Side-chain recognition between a nanobody and ribosomal protein uL6

An arginine projects from a helix of the target, large ribosomal subunit protein uL6 of Synechococcus sp., offering both a charged tip for pairing and an aliphatic stem for packing. The binder facing it is a 124-residue nanobody. All structures and binding effects described here are computed predictions, and none has been measured.

Target sequence: MSRIGRRPIALPAKVEIQIDGQHIAVKGPKGQLSRSLPPLITVQQNAQMLTVSRLNDSRPARQLHGLCRTLVANMVDGVSKGFERRLELVGVGYRAAIQGSKLVLNVGYSHPVEIPFPPGIQIAVEGNNIIVVSGTDKELVGNTAARIRAVRPPEPYKGKGIRYLGEQVRRKAGKSGKAKK

Starting nanobody: QVQLVETGGGLVQPGGSLRLSCTASGFLLEYYGMNWVRQAPGKGLEWLSGIKAFKGGTSYADSVKGRFTISRDNAKNTLYLQMNSLQPDDTAVYFCARSLLTEDIGFLLFFGYWGQGTQVTVSS

Residues are numbered sequentially along each chain, without an antibody numbering scheme. At the start, that arginine, target Arg147, meets binder Glu30, Tyr31 and Phe54, while CDR3 lies against target Leu64, Leu67 and Leu71. Each step mutates the parent, meaning the best design so far.

1. The binder carrying G26E in CDR1 is predicted to match the parent in binding the target. Gly26 has no stable contact, and glutamate only grazes target Pro119, which offers no partner for its charge. Elsewhere, binder Thr102 gains hydrogen bonds to target Glu139, while binder Tyr31 loses its backbone hydrogen bond to target Asn143. The parent is retained.

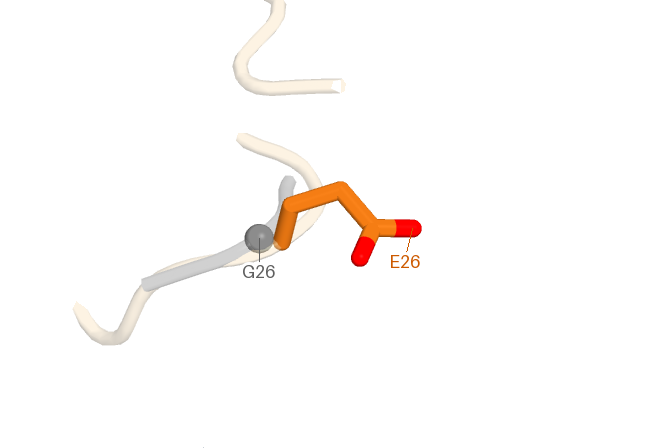
G26E, with the old side chain gray and the new one orange; target residues, blue in close-ups, are here too distant to be drawn. Here and below, any dashes link polar atoms that lie close in one sampled model; the text goes by what most predictions agree on, which may be fewer bonds.

2. After L101N and G112Y in CDR3, the binder is expected to hold the target more loosely than the parent does. In the parent, Leu101 rests on target Leu67 and Gly112 has no stable contact. The variant cannot be placed reliably, so its contacts are unknown. A polar amide may suit the leucine surface poorly, but the added tyrosine could also be responsible. Neither mutation is kept.

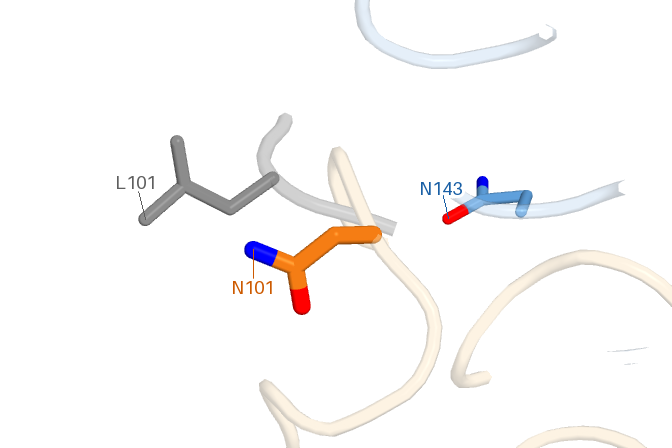
L101N near target Asn143, with the old binder laid onto the new pose.

3. Following A53W in CDR2, predicted binding is enhanced. Alanine makes no lasting contact, whereas tryptophan reaches just far enough to brush target Asn143 and Arg147. The broad indole plausibly covers helix surface that a methyl group leaves exposed, although the contact is light. This variant becomes the parent.

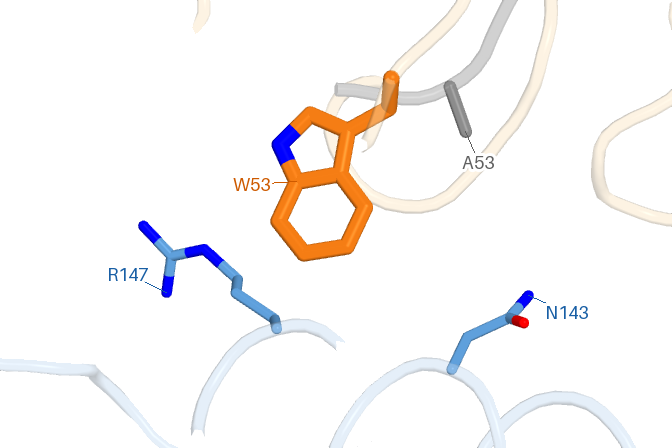
A53W with target Asn143 and Arg147.

4. With Y32W in CDR1 and F107L in CDR3, the binder is predicted to be on par with the parent. Either aromatic ring at position 32 lies against target Leu140, so the larger one finds no new partner. Position 107 gives up only a faint contact with target Gln63. The parent stands.

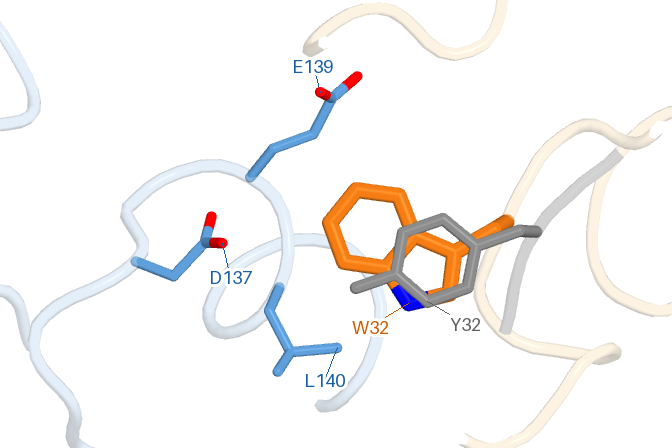
Y32W with target Asp137, Glu139 and Leu140.

5. The binder carrying L28Y in CDR1 equals the parent in computed binding. Leucine and tyrosine both cover target Pro118 and Pro119, suggesting that this loop accepts aliphatic and aromatic surfaces alike. Binder Leu100 also loses contact with target Leu71. The mutation is not carried forward.

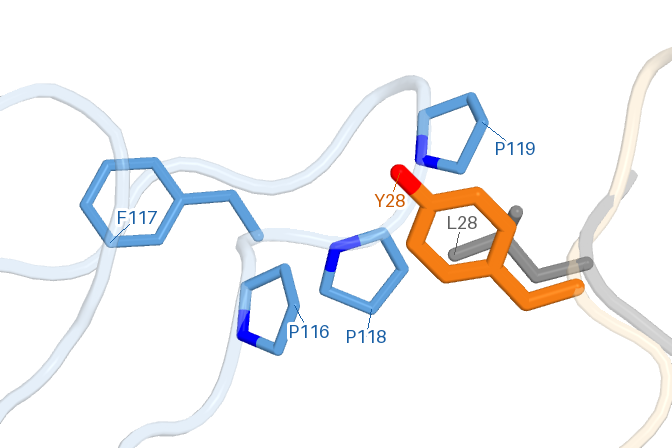
L28Y beside the target loop from Pro116 to Pro119.

6. After Y31S in CDR1 and F54Y in CDR2, the modelled hold on the target is far looser than the parent's. Binder Tyr31 had nestled among target Pro118, Leu140, Asn143, Thr144 and Arg147, with binder Phe54 also against Arg147. No dependable pose emerges for the variant. Serine cannot fill the space of the tyrosine ring, making it the likelier cause, though the two mutations are not tested separately. Both are discarded.

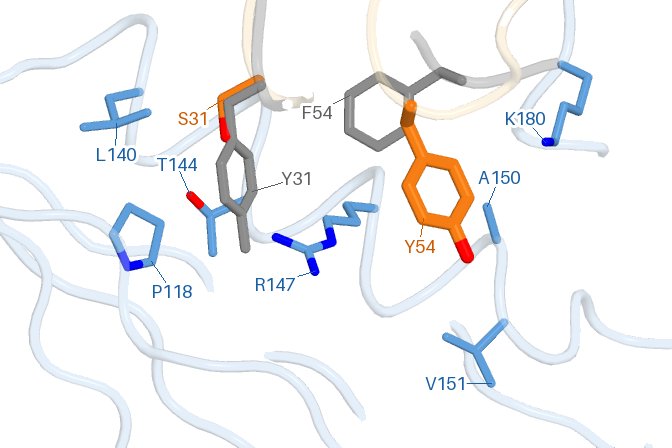
Y31S and F54Y, with target residues including Pro118, Leu140, Thr144, Arg147 and Ala150.

7. Following F54H in CDR2 and L109W in CDR3, predicted binding is reduced. The smaller, more polar histidine loses phenylalanine's contact with target Arg147, while tryptophan meets the same target Pro60 and Leu64 as leucine did. Binder Tyr31 also loses its contacts with target Asn143. Uncovering the arginine may explain the decline, but extra bulk at 109 cannot be excluded. The parent is retained.

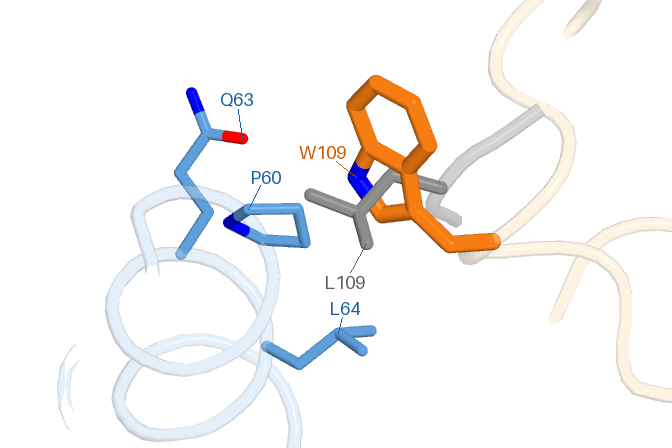
L109W with target Pro60, Gln63 and Leu64.

8. With L28A in CDR1 and G112D in CDR3, the nanobody is predicted to be a far better binder than the parent. Gly112 only skimmed target Ser36, but aspartate forms a salt bridge with target Arg35. Neighbouring binder Tyr113 now settles against Ser36 and hydrogen-bonds to its backbone. Since alanine at 28 keeps only a trace of the contact with target Pro118 and Pro119, the charge pair is the more plausible source of the gain, although it is not isolated. Both mutations pass into the new parent.

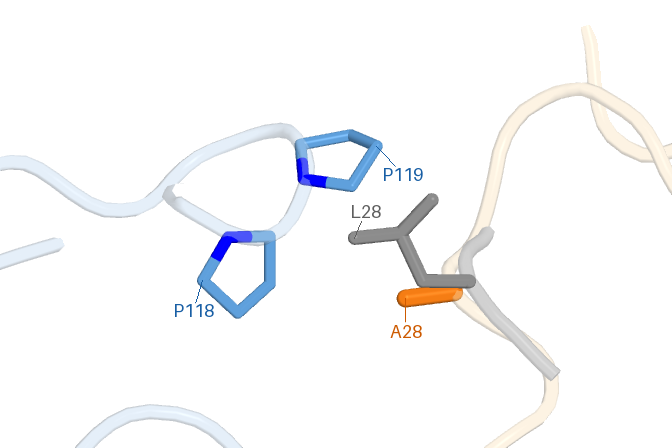
L28A with target Pro118 and Pro119.

9. The binder carrying L109F is expected to bind about as well as the parent. Phenylalanine preserves the contact with target Pro60 and extends to target Leu40, and binder Leu100 and Thr102 gain backbone hydrogen bonds. The contacts do not explain why these additions bring no advantage. Leu109 stays in the parent.

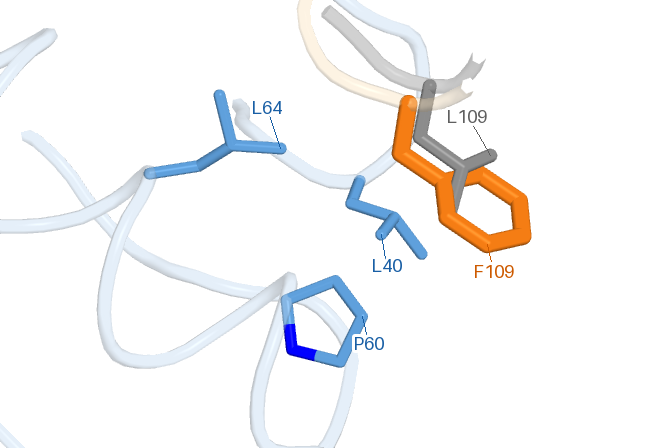
L109F with target Leu40, Pro60 and Leu64.

10. After E30D in CDR1 and T102S in CDR3, the binder is predicted to hold on about as tightly as the parent does. Aspartate keeps the salt bridge to target Arg147 but loses glutamate's packing against it. Serine hydrogen-bonds to target Asn143, which threonine only lightly contacts in this parent. Neither mutation is adopted.

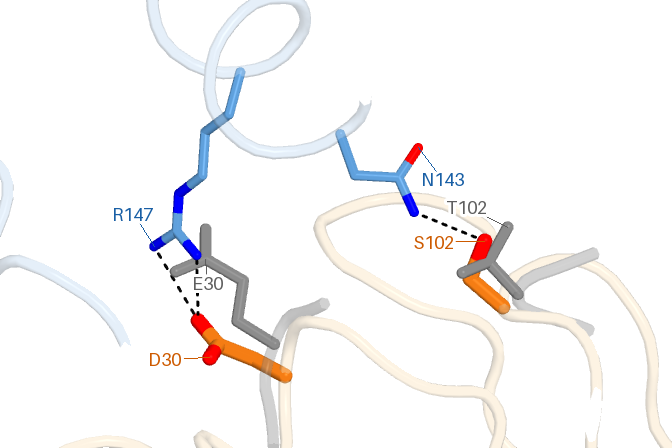
E30D and T102S with target Asn143 and Arg147.

11. Following E30D alone, computed binding is probably reduced. Again the salt bridge to target Arg147 survives while the packing disappears, suggesting that glutamate's extra methylene contributes something beyond charge. Serine at 102 may have offset this loss in step 10, though that inference is tentative. Glu30 is retained.

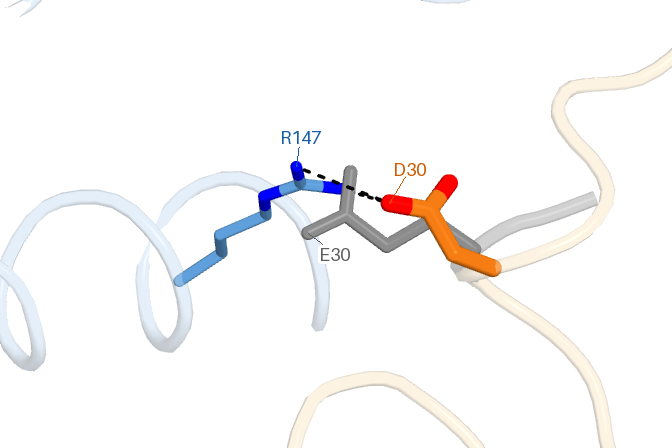
E30D with target Arg147.

12. With A28M in CDR1 and L109G in CDR3, the nanobody is predicted to be a better binder than the parent. Flexible, nonpolar methionine lies across target Pro118 and Pro119, which alanine scarcely reached. Glycine gives up leucine's contact with target Pro60 and only grazes target Pro38 and Leu64. Renewed cover of the proline pair may account for the gain, but a freer CDR3 backbone could contribute too. This variant becomes the parent.

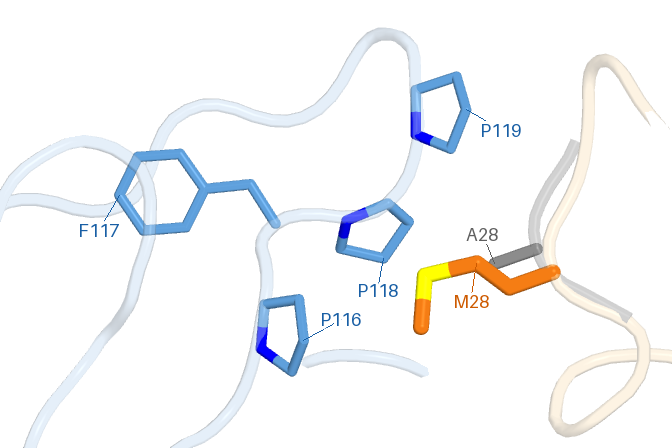
A28M beside target Pro116, Phe117, Pro118 and Pro119.

13. The binder carrying F110Y in CDR3 slightly underperforms the parent in predicted binding. Phenylalanine sits against target Pro60, Gln63 and Leu64. Tyrosine hydrogen-bonds to Gln63 and contacts target Leu64 and Leu67, leaving Pro60. The new bond may not quite repay the shift in packing and the removal of water from the hydroxyl. Phe110 is retained.

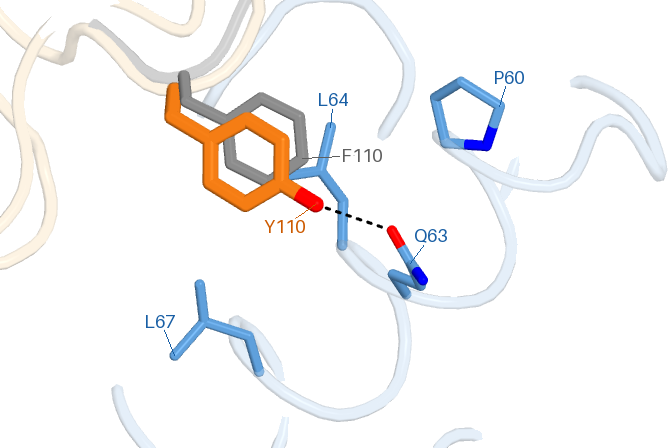
F110Y with target Pro60, Gln63, Leu64 and Leu67.

14. After F110G, the modelled hold on the target is about as tight as the parent's. The ring's contacts dwindle to a light touch on target Leu64, but binder Phe107 now rests on target Pro60 and Leu64. One phenylalanine appears to substitute for the other, which would explain why so large a truncation is tolerated. The parent stands.

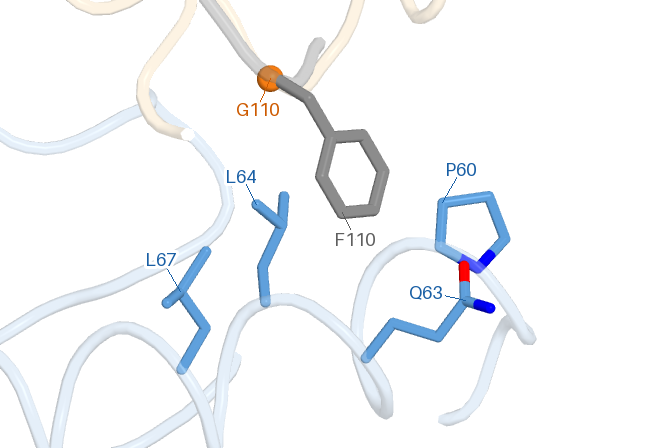
F110G with target Pro60, Gln63, Leu64 and Leu67.

The best design overall is that of step 12, which differs from the start by L28M, A53W, L109G and G112D. It is predicted to bind far better than the starting nanobody, and its interface is modelled with confidence.

Final sequence: QVQLVETGGGLVQPGGSLRLSCTASGFMLEYYGMNWVRQAPGKGLEWLSGIKWFKGGTSYADSVKGRFTISRDNAKNTLYLQMNSLQPDDTAVYFCARSLLTEDIGFLGFFDYWGQGTQVTVSS

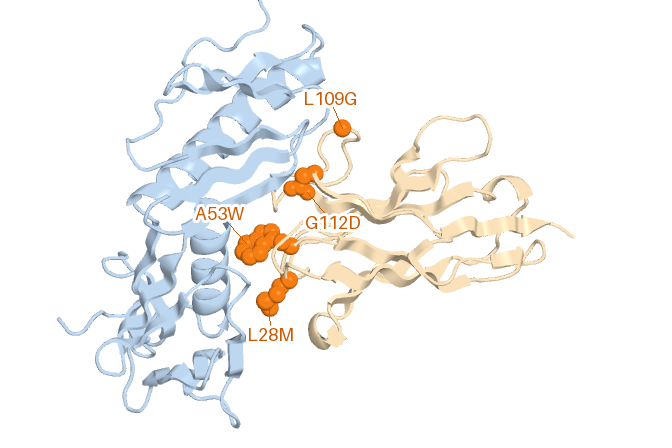
The final complex, with the target pale blue, the binder pale orange and the side chains that differ from the start as orange spheres.

Around target Asn143 and Arg147, the predictions favor an aromatic enclosure of binder Tyr31, Trp53 and Phe54, together with an acid at position 30, probably glutamate in preference to aspartate. A small hydroxyl side chain at binder position 102 can hydrogen-bond to Asn143. On the target strand, they favor binder Asp112 opposite Arg35, with binder Tyr113 bonded to the backbone of target Ser36.

The remaining surfaces favor nonpolar cover. Methionine at binder position 28 covers target Pro118 and Pro119, as leucine and tyrosine also can, and binder Leu100 and Leu101 meet the target's leucine-rich helix. Binder position 109 needs no side chain, and the ring at 110 appears dispensable when Phe107 can take its place. The predictions argue mildly against tyrosine at 110, plainly against L101N with G112Y and F54H with L109W, and most strongly against Y31S with F54Y, although within each pair the individual contributions remain unresolved.